Editing a minibinder against a bacterial resolvase domain

The target was a bacterial resolvase domain protein: MENCKFVSYLRVSTVRQGTSGLGLEAQRAAVAVFLNGGDWILVQEVLEVESGKSNDRPALATALKLCRKHRATLVIAKLDRLARNVAFISNLMESGVEFVAVDMPQANRFVVHILAAVAEQEAEAT

The starting design was an 89-residue minibinder: MSLRNKIILLFFFAKTAKSKKERRRLKKEARKVAREYHRENMRYVESASDNARIRVINEPRLMILSKKEARRMLNKLFREFMASVDAIQ

Here is the predicted structure of the unmutated complex.
Amino acid sequence: MENCKFVSYLRVSTVRQGTSGLGLEAQRAAVAVFLNGGDWILVQEVLEVESGKSNDRPALATALKLCRKHRATLVIAKLDRLARNVAFISNLMESGVEFVAVDMPQANRFVVHILAAVAEQEAEAT
Amino acid sequence: MSLRNKIILLFFFAKTAKSKKERRRLKKEARKVAREYHRENMRYVESASDNARIRVINEPRLMILSKKEARRMLNKLFREFMASVDAIQ
């Protein structure tokens, strides 16, 4: 079987006392559950640290470069508030990178890739 | 933008729409794109020979299906997605 390659994209806000790490650990767990039991390679986990004042997403740019380099699918742990971010959506759309969002199982189950149809006796002609 | 990516985004936008009118419009568009995607997948499967092995990725699962199994799976997933769209409030 071929291995699926993934890059995970996680995000946290700037650190607040009393809430450190909890959201990140939940996102890691959600991605781990999503990937569990499949033939997959997690190429890299990429973490975005968001401030309240910037729309820059340098970690997204890194994640997209990794996806293109490895022909990997981007796994977005939580798409919730990101989908309304014009810069995020524009970058994702322009990238041509295939993605899934862990928090959207109904869409994920439907959106399959059909790779090839091969007869059992067919030899590669190219 | 791929039809796959468009489906994911439309479903999310419909779930998070702020008005009933916008939600209805987005649900309608999601169903339209889903029908197009399903039709394209079914054409590909139906064009395969009867003894073909069809490789399908439903991230993170890789499956190797007969033509009959692929047809059955695609129809099931389409019906389930359409029901999920209908359930958005």

In the starting complex, the binder's first helix lay across a largely nonpolar target surface that included L79, F99 and M104, with acidic E98 alongside. All three binder helices met target F110, and the binder's first strand paired with the target backbone from H113 to V118.

All structures here were computed, and each effect reflects how a modelled interface was rated, with nothing measured. Every variant was built on and compared with the best design so far, called the parent.

1. R55S, in the binder's first strand, left predicted binding essentially unchanged. Serine gave up the arginine's salt bridge to target E2 and its packing against L115, but kept the backbone hydrogen bonds to L115 and A116. This suggested that the backbone mattered more here than the side chain. The parent kept R55.

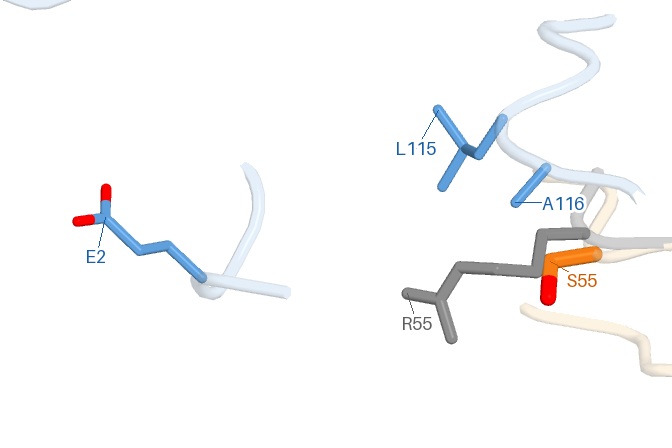
R55S beside target E2, L115 and A116, with the old side chain in gray, the new one in orange and target residues in blue. Here and below, any dashes link polar atoms that lie close in one sampled model; the description keeps to bonds found in a majority of the models.

2. N58Q, at the end of that strand, greatly improved predicted binding. Asparagine had hydrogen-bonded to the backbone of target N108 and R109. Glutamine bonded only to R109 and still rested against R109 and V112. Its extra methylene may have let the amide sit more comfortably, though the contacts alone did not explain the gain. This variant became the parent.

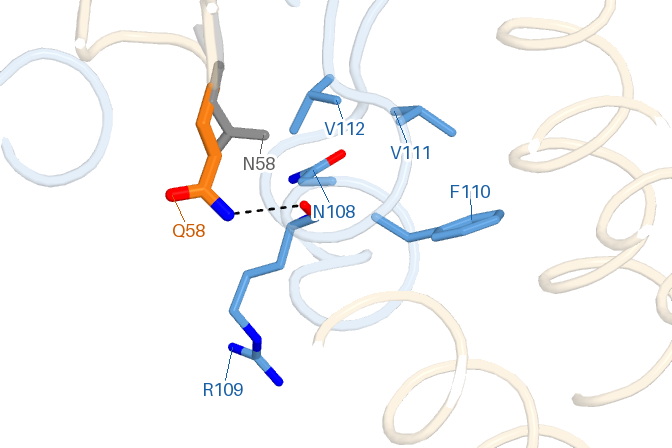
N58Q with the target segment from N108 to V112.

3. With I57L, predicted affinity stayed about level. Leucine preserved this strand position's backbone pairing with target H113 and its contact with L115, and added packing against C4 and H113. Either aliphatic shape seemed acceptable, and the added contacts brought no evident benefit, so I57 stayed.

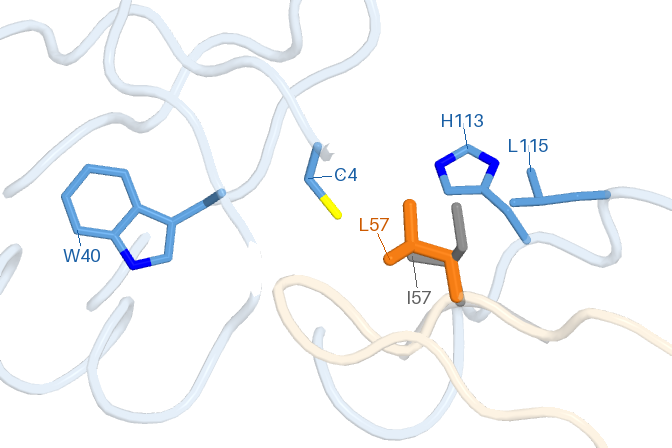
I57L among target C4, W40, H113 and L115.

4. Y44M, in the second helix, made little difference to predicted binding. Tyrosine had covered target I114, L115 and A116 and hydrogen-bonded to the A117 backbone, whereas methionine touched only I114. The ring and hydroxyl appeared dispensable, although new contacts elsewhere, including binder V56 with target I114, may have compensated. The edit was not kept.

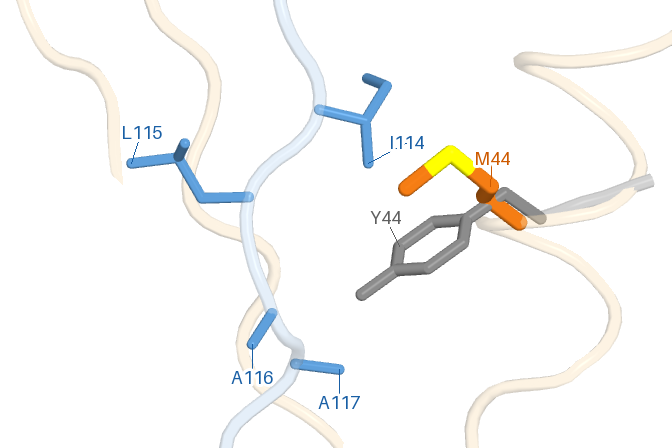
Y44M alongside target I114 to A117.

5. Predicted affinity fell with F12Y, in the first helix. Phenylalanine had nestled among target L79, D80, A83 and M104, and tyrosine retained all but D80. A plausible cause was the cost of bringing a hydroxyl into a mostly nonpolar patch without gaining a hydrogen bond. The parent was retained.

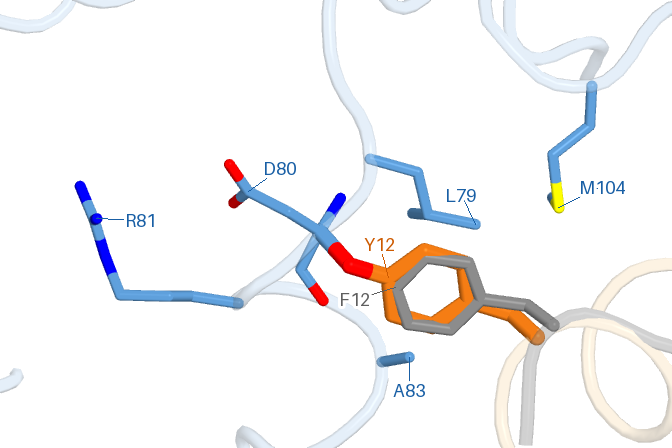
F12Y with target L79, D80, A83 and M104.

6. L62M, in the second strand, had no clear effect on predicted binding. Leucine had made no consistent contact with the target, and methionine only grazed target M1. The position probably lay too far toward the edge for so mild a swap to matter, and L62 remained.

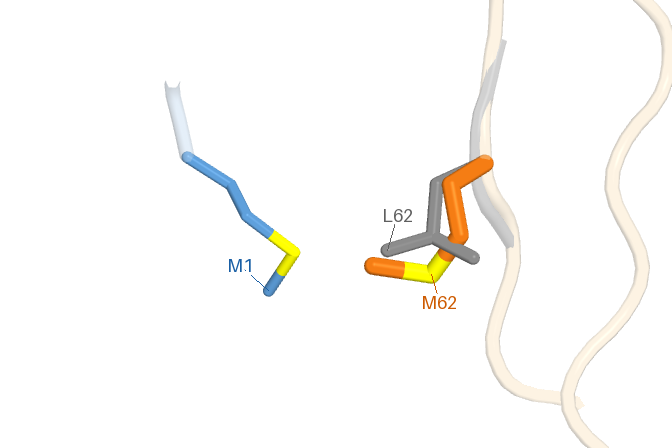
L62M and target M1.

7. L74E, in the third helix, sharply reduced predicted binding. Leucine had rested against target I114, but the variant could not be placed reliably on the target, leaving its contacts unknown. Burying a carboxylate is costly, so glutamate may have disturbed the interface or the binder's own helix packing. The edit was dropped.

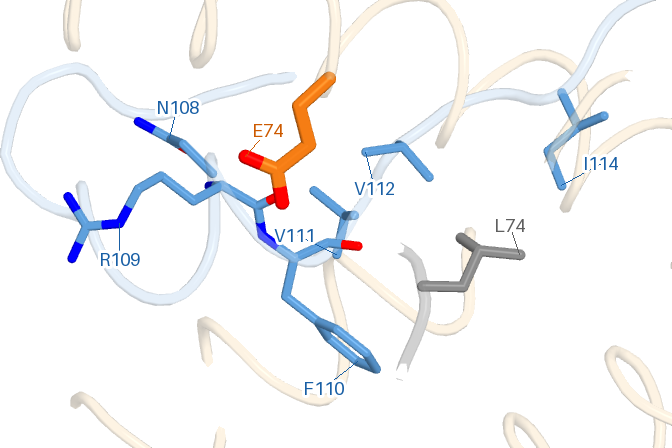
L74E, with the variant laid onto the parent's pose, near target N108 to V112 and I114.

8. N5E, early in the first helix, caused a large fall in predicted affinity. Asparagine had hydrogen-bonded to the backbone of target V97 and F99, while glutamate kept only the packing on F99. Being longer and lacking an amide donor, it probably could not serve those backbone groups. Binder E59 also came near the like charge of target E98. The parent kept N5.

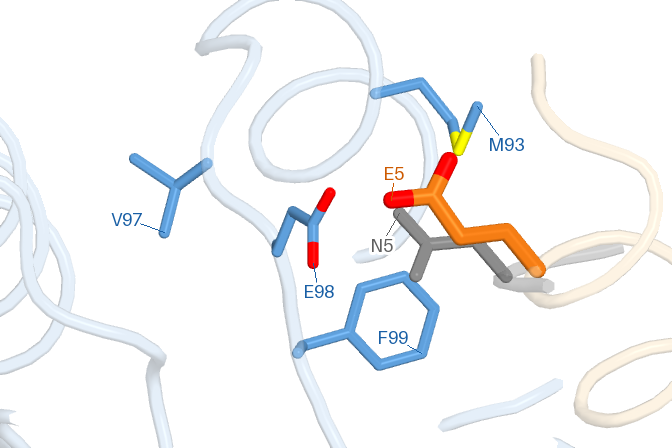
N5E beside target M93, V97, E98 and F99.

9. I57Q reduced predicted binding. Glutamine maintained both the backbone pairing with target H113 and the packing against L115, so no lost contact accounted for the result. Since leucine had been tolerated, the likely preference at this strand position was for a nonpolar side chain. Isoleucine was retained.

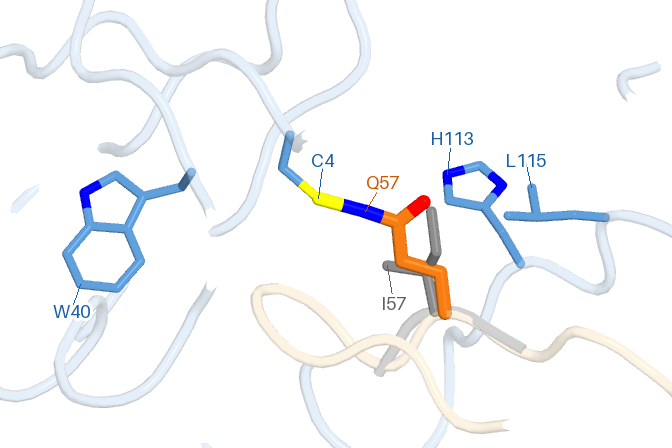
I57Q among target C4, W40, H113 and L115.

10. Predicted affinity dropped steeply with R4Y, in the first helix. Arginine had formed a salt bridge with target E98 and a hydrogen bond to the V111 backbone. Tyrosine lay against target V111 and H113 but made neither polar interaction, and binder I8 lost touch with target V111. Aromatic packing apparently could not replace a long, charged donor, and R4 stayed.

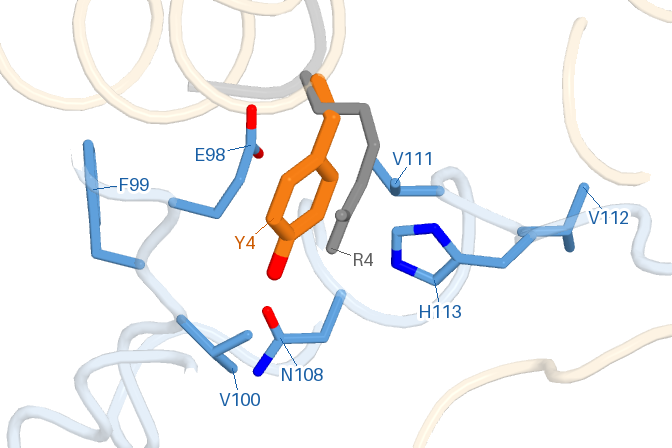
R4Y with target E98, V111, H113 and their neighbours.

11. I7L, a turn further along the helix, lowered predicted affinity. Leucine touched target F110 and V111 just as isoleucine had, so the contacts offered no clear explanation. Isoleucine's branching close to the backbone may have fitted this surface more snugly. The edit was set aside.

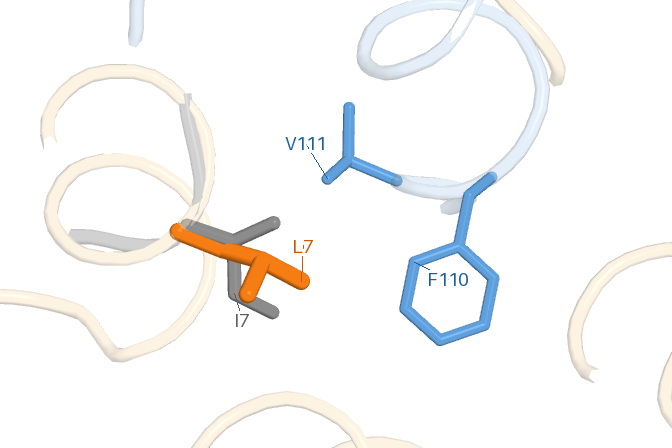
I7L against target F110 and V111.

12. I7N reduced predicted binding by a wide margin. Asparagine still reached target F110 but no longer V111. Binder R4 and Y37 also lost interactions with target V111, and binder Q58 stopped packing on target R109. A smaller, polar residue seemed to loosen the whole neighbourhood, so the parent kept I7.

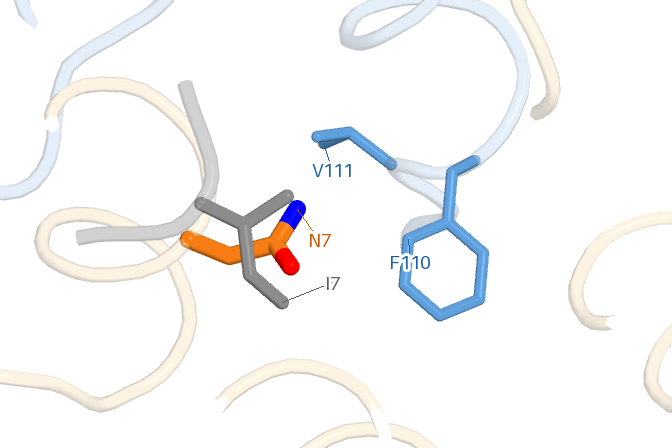
I7N against target F110 and V111.

13. With N5R, predicted affinity fell markedly. Arginine gained a salt bridge to target E98 and touched G96 as well as F99, but forfeited the hydrogen bonds to the V97 and F99 backbone. Binder R4 also lost its bond to target V111. Both charges had now fared poorly here, suggesting a need for asparagine's short, neutral amide, which was retained.

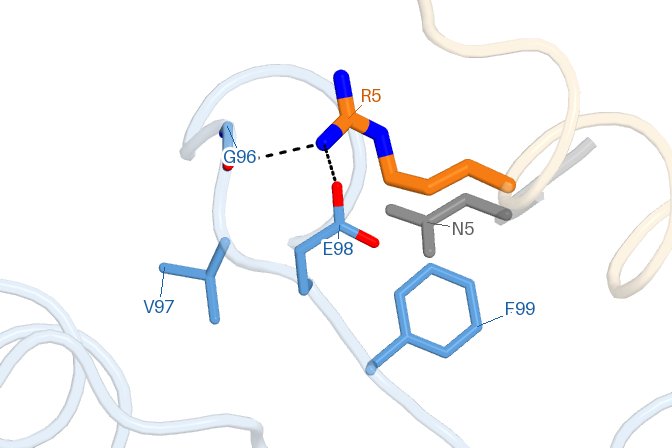
N5R beside target G96 to F99.

14. A52V, in the first strand, weakened predicted binding. Alanine had brushed target A117 to A119, whereas valine lightly met I114. The backbone pairing moved too: binder R53 now bonded to target L115, and binder R55 took over target H113 from binder I57. The bulkier residue may have pushed the strand into a less favorable register. A52 remained.

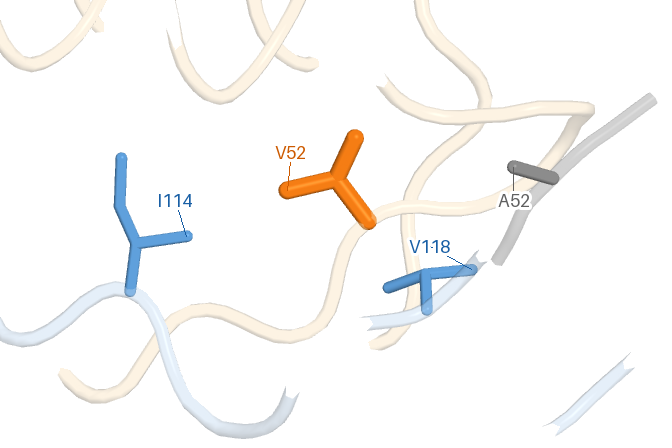
A52V, with the old binder laid onto the new pose, near target I114 and V118.

15. Y44F left predicted binding much as it was. Removing the hydroxyl removed the hydrogen bond to the target A117 backbone, while the ring lay against I114, A116 and A117. Together with Y44M, this implied that the bond contributed little. The parent kept tyrosine.

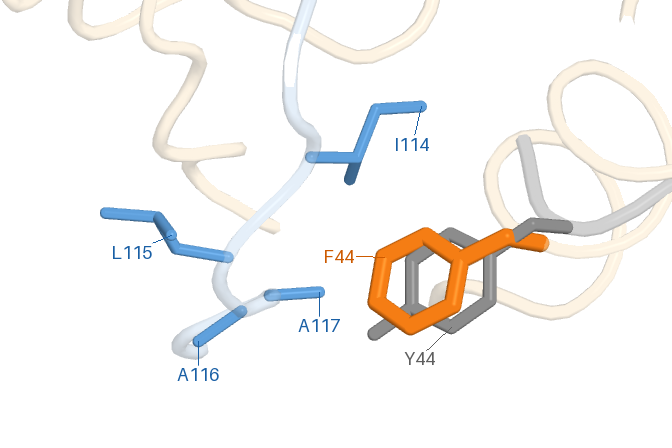
Y44F alongside target I114 to A117.

16. Predicted affinity rose with F12M. Methionine kept the contacts with target L79, A83 and M104 and lost D80, as tyrosine had, so that loss did not distinguish them. Binder T16 newly touched target A83, although binder K18 approached the like charge of target R84. A flexible, nonpolar chain may have let the helix settle better. This variant became the parent.

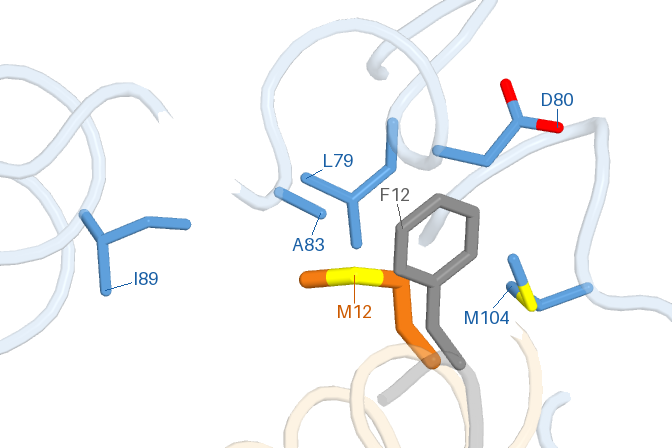
F12M with target L79, D80, A83, I89 and M104.

The best design carried N58Q+F12M, and its predicted binding was greatly improved over the start: MSLRNKIILLFMFAKTAKSKKERRRLKKEARKVAREYHRENMRYVESASDNARIRVIQEPRLMILSKKEARRMLNKLFREFMASVDAIQ

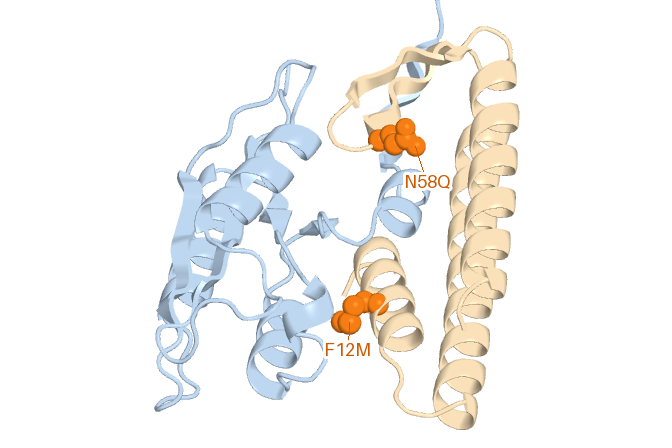
The final complex, with the target in pale blue, the binder in pale orange and the side chains that differ from the start as orange spheres.

For this target, the predictions favored precise polar contacts at the start of the binder's first helix. Arginine at position 4 reached both target E98 and the V111 backbone, and asparagine at position 5 served the backbone of target V97 and F99. Around them, nonpolar shape seemed important. Isoleucine was preferred at binder position 7 against target F110 and V111, methionine at position 12 against target L79, A83 and M104, and leucine over glutamate at position 74 beside target I114.

Along the binder's first strand, the predictions favored the original backbone pairing, with a small alanine at 52, an aliphatic residue at 57 and, above all, glutamine at 58 against target R109 and V112. Binder positions 44, 55 and 62 tolerated the substitutions tried. The changes to avoid were polar or charged groups at 7, 12, 57 and 74, added bulk at 52, and replacements for R4 or N5 that gave up their hydrogen bonds to the target backbone, even in exchange for a new salt bridge.